Q: What surface does this nanobody cover on its target, an ACT domain-containing protein from Alphaproteobacteria?

Target: MAGTLFGGKKPRIVEINGVPIEAELNPFMLFVCNQDKPGFIGSLGVTLGNAGVNIASFNLGRTAPGADAIALVSLDQVVGADVLEKVRALPHVTQVMPLRF

Starting nanobody: QVQLAETGGGLVQPGGARTLSCAASESVSRFVYVGWYRQAPGKPRELVAEIFRDGETNYGDSLKGRFTISRDNAANTVNLQMNNLAPEDTALYYCNAILLEGRKLNIYWGQGTQVTVSS

In silico complex, binder last:
Amino acid sequence: MAGTLFGGKKPRIVEINGVPIEAELNPFMLFVCNQDKPGFIGSLGVTLGNAGVNIASFNLGRTAPGADAIALVSLDQVVGADVLEKVRALPHVTQVMPLRF
Amino acid sequence: QVQLAETGGGLVQPGGARTLSCAASESVSRFVYVGWYRQAPGKPRELVAEIFRDGETNYGDSLKGRFTISRDNAANTVNLQMNNLAPEDTALYYCNAILLEGRKLNIYWGQGTQVTVSS
Repeated sequence: MAGTLFGGKKPRIVEINGVPIEAELNPFMLFVCNQDKPGFIGSLGVTLGNAGVNIASFNLGRTAPGADAIALVSLDQVVGADVLEKVRALPHVTQVMPLRF
Repeated sequence: QVQLAETGGGLVQPGGARTLSCAASESVSRFVYVGWYRQAPGKPRELVAEIFRDGETNYGDSLKGRFTISRDNAANTVNLQMNNLAPEDTALYYCNAILLEGRKLNIYWGQGTQVTVSS
């Protein structure tokens, strides 16, 4: 079944590309790969906030300490290319993808 | 393991048109997301067009109107129609797809197909 919202329970994922992560699937999400460095969460939050994009939830995963990490962020709206470009320009960010469920 | 294969690249003159096709080893109707990206030498990879399972589409800045993404379930491809090509469109074009299987999300990339716009 595709990641859609049904009934009173939202679908949850436990893994993205082999990386453990616990997240509810929501209609508008952002997938971010990063180098697991301090300040990433703050920088992402400020970038999205400055663009007027609300964050509904923020979930993190990684395979091991010091390894690359992932973030799966629930948003209240679709993110445009200009905002994606700003997120991609953040320090230590390696991949940014909008997701819709 | 899903495999993606891009075809349709090549040399084209300015003002020309091309259709790129992304074929998949999995039914394209099962993907929650398919995107076309491009990367020119020395530049970051950028979004060209994307299509979601519900049929909604988005395009990179200033590409809407010239480029059209569509899903062809009969051919089992996701296609990128490119019109009025210019030298700035020269790049390696990649197909990207996302599959949700149970509680796991898997992201796949193709190897890319080169489009070169030159007179």

A: It covers a largely hydrophobic strand surface around target F31, M97 and L99, bordered by R100 and the loop from R12 to N17. Numbering is sequential along each chain, not an antibody scheme. Every structure and outcome here is predicted; none is measured.

Q: Each step swaps nanobody residues in the parent, the best design so far. What does L105V do?

A: L105, in CDR3, touches target I16 and F101 and pairs backbones with E15 and N17. The swap ranks lower. Valine keeps those contacts and adds target I13, so contacts alone don't explain the drop.

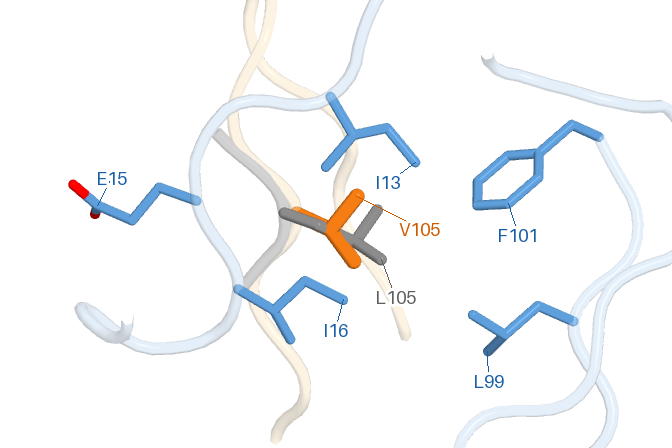
L105V beside target I13, E15, I16, L99 and F101, with the old side chain gray, the new orange and the target blue. Here and below, any dashes link polar atoms that lie close in one sampled model; the text follows the consensus of the predictions, so the two can differ.

Q: And R103V+K104F+L105S?

A: Alongside L105, R103 pairs backbones with target V14, near R12, and K104 rests against target E15. This comes out far behind in the prediction. No reliable binding arrangement emerges; disrupted backbone pairing is one possible cause.

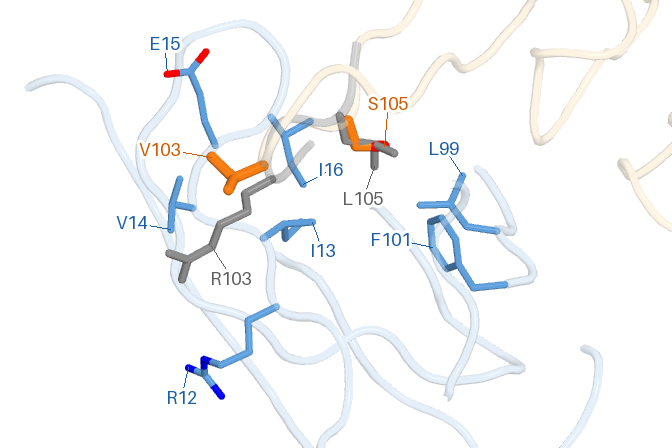
L105S and R103V laid onto the parent's pose, near target R12, V14, I16 and F101.

Q: What about Y33N, in CDR1?

A: Y33 lies against target M97. The variant ranks higher and becomes the parent. Asparagine touches target L99 and hydrogen-bonds to the P98 backbone, plausibly helping by satisfying an exposed polar group, although nanobody E56 loses its salt bridge to target R100.

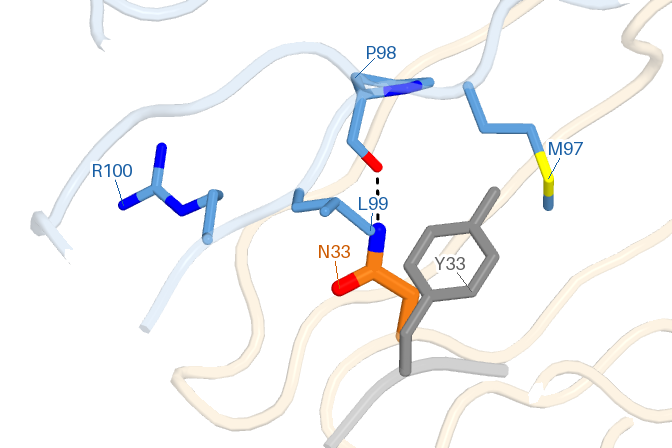
Y33N with target M97, P98, L99 and R100.

Q: How does V32R+D54V+I107V fare?

A: V32 touches target F101, D54 forms a salt bridge with target R100, and I107 contacts target N17, F31 and M97. It ranks lower. R32 still meets F101, but V54 loses the bridge and V107 loses F31. Either loss could matter, even with E56's bridge restored.

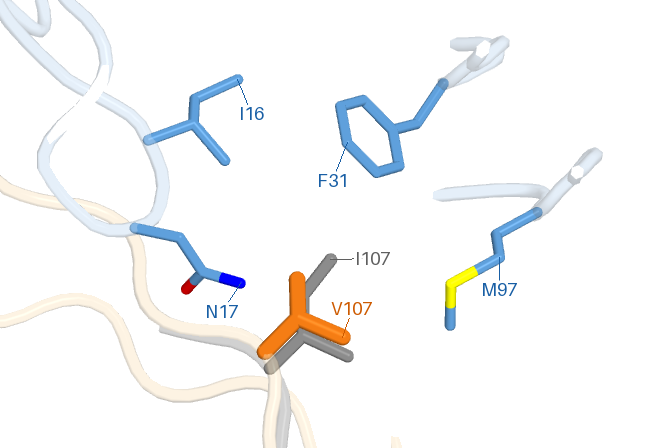
I107V with target I16, N17, F31 and M97.

Q: And F52E+I98W?

A: F52, in CDR2, leans on target R100; I98, in CDR3, covers target M97 and L99. The pair comes out behind. Glutamate meets target P98 instead, and tryptophan adds target F31. Lost packing around R100 or the added bulk may be responsible.

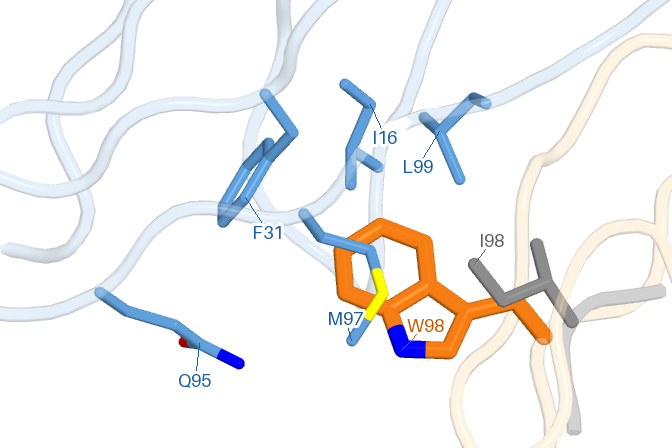
I98W with target F31, M97 and L99.

Q: What does V32I change?

A: V32 sits against target F101. The ranking is about level, so the parent stays. Isoleucine makes the same contact, its extra carbon apparently adding little.

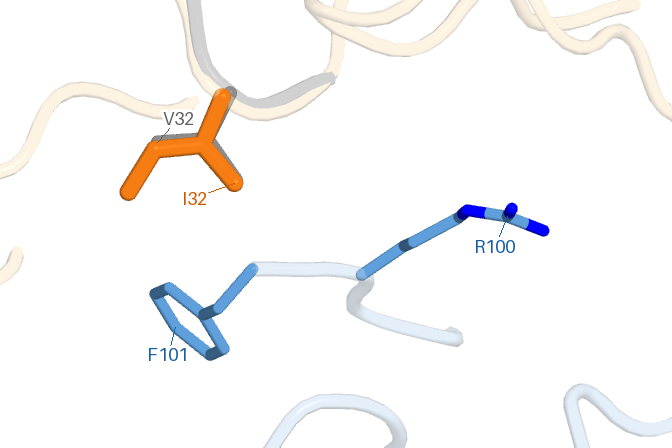
V32I with target R100 and F101.

Q: What about V32F+E56D?

A: V32 meets target F101, and E56 touches target R100 without a salt bridge. This step comes out ahead, and both swaps carry forward. F32 keeps F101, D56 bridges to R100, and nanobody N33 gains a hydrogen bond to R100's backbone. Aromatic packing, charge pairing or both may help.

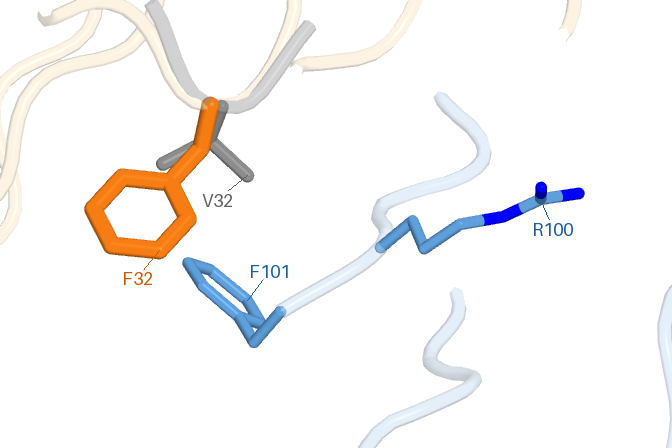
V32F with target R100 and F101.

Q: And N33Y+I107Q?

A: N33 bonds to the backbone of target P98 and R100; I107 packs against target I16, F31 and M97. The result is roughly a tie, leaving the parent unchanged. Y33 covers target M97 and L99, Q107 and framework Y37 hydrogen-bond to target Q95, and nanobody E50 replaces E46 in bridging to target R88. Gains seem to offset losses.

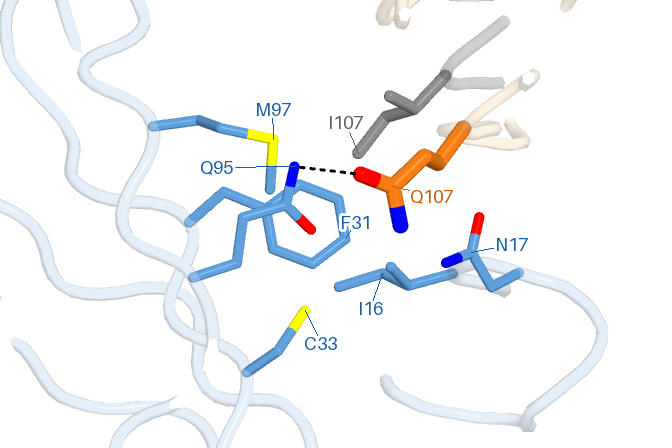
I107Q with target N17, F31, Q95 and M97.

Q: How about L105T+I107M?

A: L105 contacts target I13, I16 and F101, while I107 has a backbone hydrogen bond with target N17 besides its packing. The design ranks far lower. T105 loses I13; M107 reaches target L99 but loses the N17 bond. A small polar residue may suit 105's greasy surroundings poorly, though neither swap is isolated.

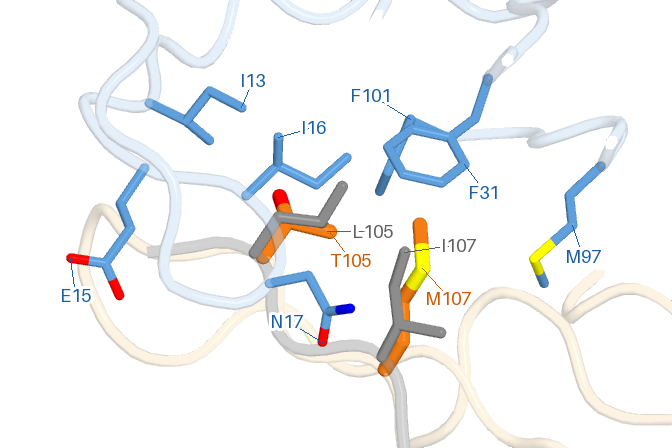
L105T and I107M with target I13, I16, N17, F31 and M97.

Q: What happens with N33Y+F52L+I107Q?

A: N33 bonds to the target backbone, F52 touches target R100, and I107 covers target I16, F31 and M97. The trio comes out ahead and becomes the parent. The bonds to target Q95 reappear, and both L52 and Y33 reach target P98. Only F52L separates this from the earlier tie, so leucine helps in this background, perhaps by fitting better beside tyrosine.

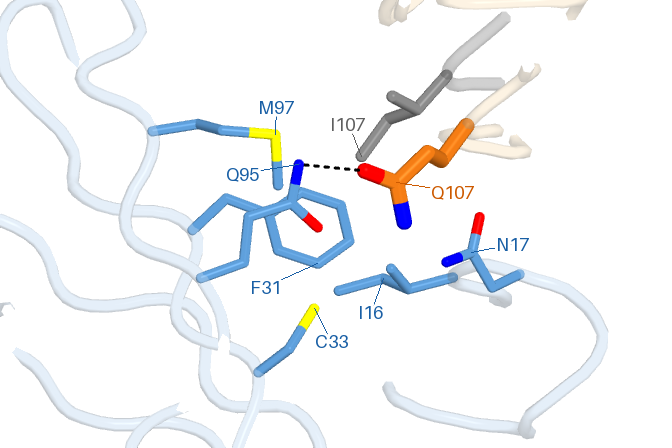
I107Q with target N17, F31, Q95 and M97.

Q: And F32I+L52F+Q107I?

A: F32 touches target L5 and F101, L52 spans target P98 and R100, and Q107 bonds to target Q95. The prediction puts this far behind. F52 keeps both partners, but I32 loses L5, and neither 107 nor nanobody Y37 bonds to Q95. Losing that polar network probably contributes.

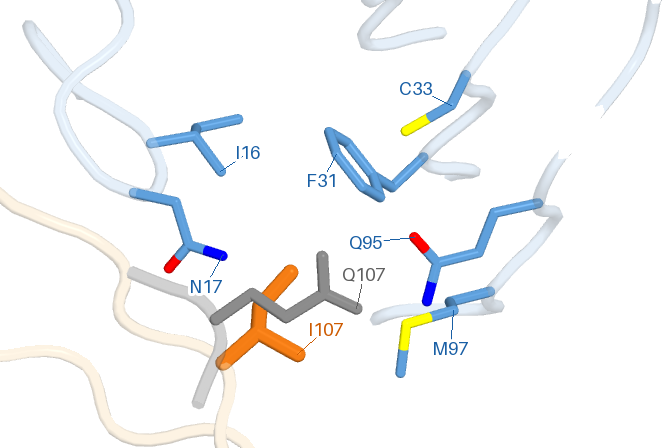
Q107I with target N17, F31, Q95 and M97.

Q: What of Y33R+L52K+R103Q?

A: Y33 covers target M97 through L99, L52 meets target P98 and R100, and R103 pairs with target V14. It ranks far lower. Q103 preserves the pairing, but R33 keeps only M97 and K52 merely grazes its partners. New positive charges near R100 may be unwelcome.

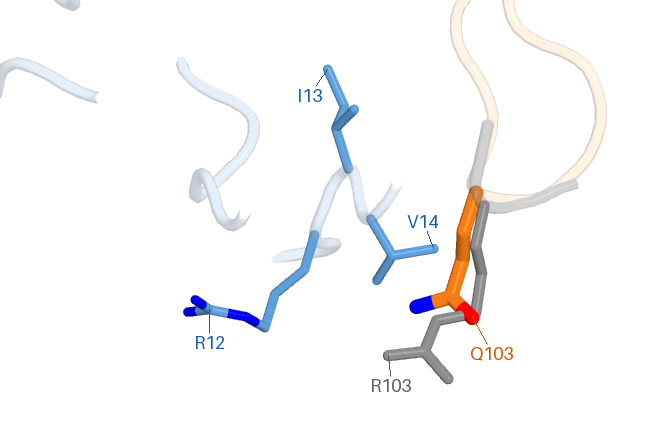
R103Q with target R12, I13 and V14.

Q: And Y33F+R103N?

A: Again, Y33 covers target M97 through L99, and R103 holds target V14. This comes out behind. Both replacements keep those contacts, while nanobody L100 loses target L25. The cause is unclear.

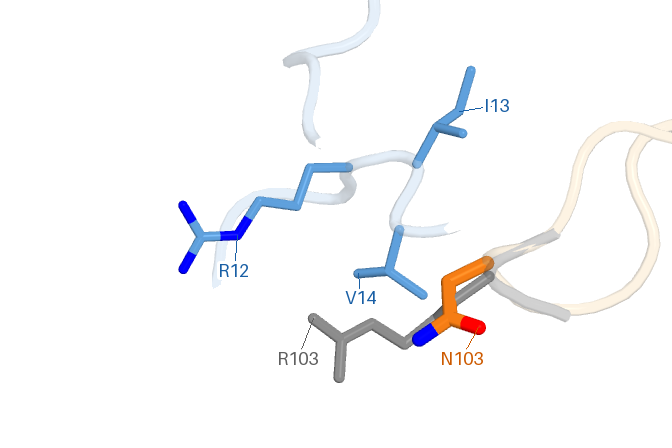
R103N with target R12, I13 and V14.

Q: What does K104P do?

A: K104 touches target E15, between two backbone-paired neighbors. Proline ranks far lower, and the complex cannot be placed with confidence. Its ring restricts the backbone, probably distorting the extended shape that pairing needs.

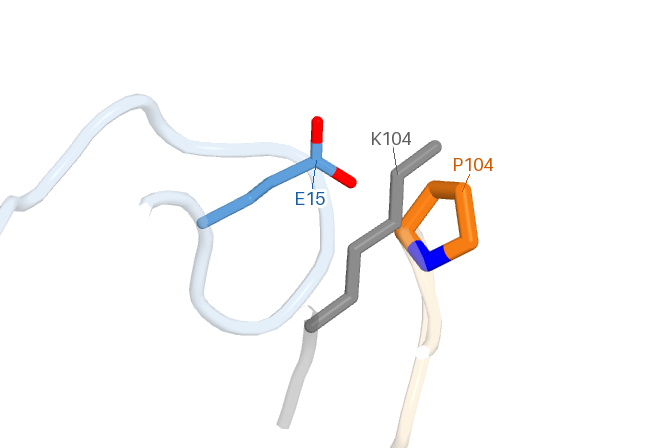
K104P laid onto the parent's pose, beside target E15.

Q: How does Y33H fare?

A: Y33 lies across target M97, P98 and L99. Histidine falls behind in the prediction. It retains these partners, but nanobody I98 loses target F31, M97 and L99, suggesting that position 33 influences neighboring packing.

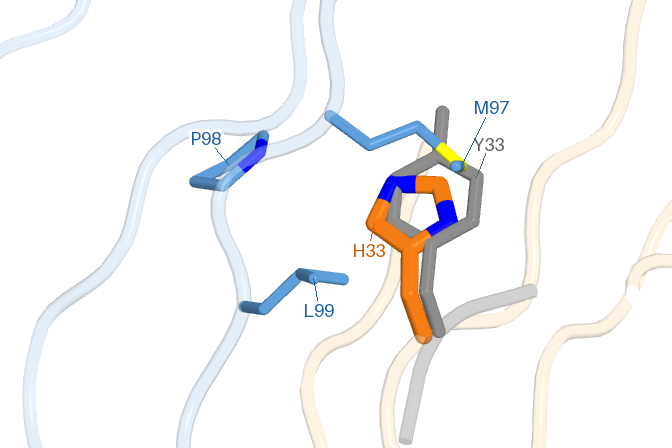
Y33H with target M97, P98 and L99.

Q: And L100S?

A: L100, in CDR3, rests on target F6 and L25. The swap ranks lower. Serine makes no stable contact, likely being too small and polar for this patch, and new contacts elsewhere with target R100 don't compensate.

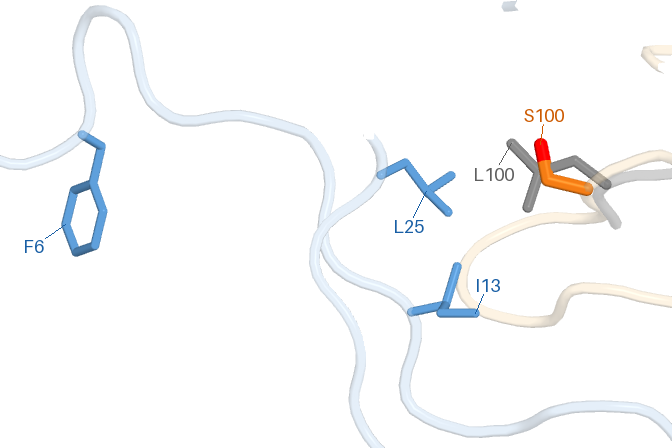
L100S with target F6, I13 and L25.

Q: What about R103Q+L105M+N106I?

A: R103 pairs with target V14, L105 nestles among target I13, I16, F31 and F101, and N106 brushes target N17 and G18. It ranks about even, and the parent stays. Backbone pairing persists, M105 touches target I16, F31 and L99, and I106 remains peripheral. Methionine seems a workable hydrophobic substitute in this combination.

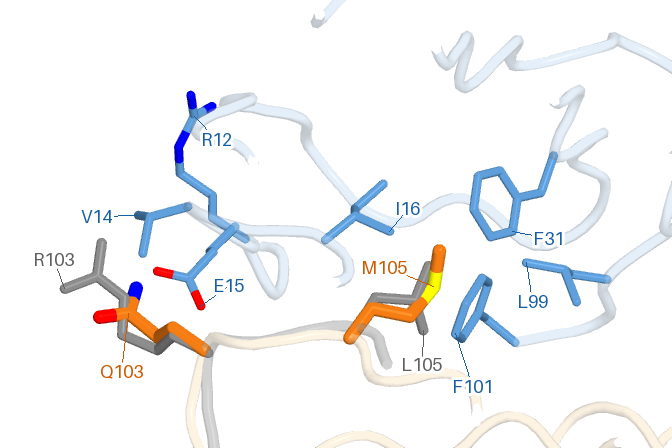
L105M and R103Q with target V14, I16, F31 and L99.

Q: Which design leads overall?

A: The one carrying V32F+F52L+E56D+I107Q, with position 33 back to tyrosine. It ranks far higher than the start, with a confidently predicted interface.

Final nanobody: QVQLAETGGGLVQPGGARTLSCAASESVSRFFYVGWYRQAPGKPRELVAEILRDGDTNYGDSLKGRFTISRDNAANTVNLQMNNLAPEDTALYYCNAILLEGRKLNQYWGQGTQVTVSS

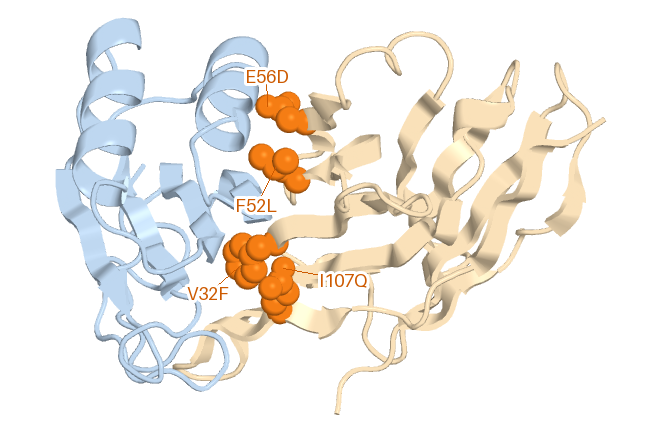
The final complex, target pale blue and nanobody pale orange, with side chains changed from the start as orange spheres.

Q: What does this target want from a binder?

A: The predictions favor a CDR3 whose 103–105 backbone pairs with target V14, E15 and N17, supported by hydrophobic side chains: I98 on the strands, L100 on target F6 and L25, and leucine or perhaps methionine at 105.

They also favor nanobody F32 against target L5 and F101, Y33 and L52 together over target P98, and aspartates at 54 and 56 beside target R100. Nanobody Q107 and Y37 supply hydrogen bonds to target Q95, and E50 pairs with target R88. Several of these preferences emerge only in combinations, and asparagine beats tyrosine at 33 in the starting background.

They disfavor proline at 104, serine at 100, short side chains at 105, histidine at 33 and, less certainly, positive charges at 33 and 52.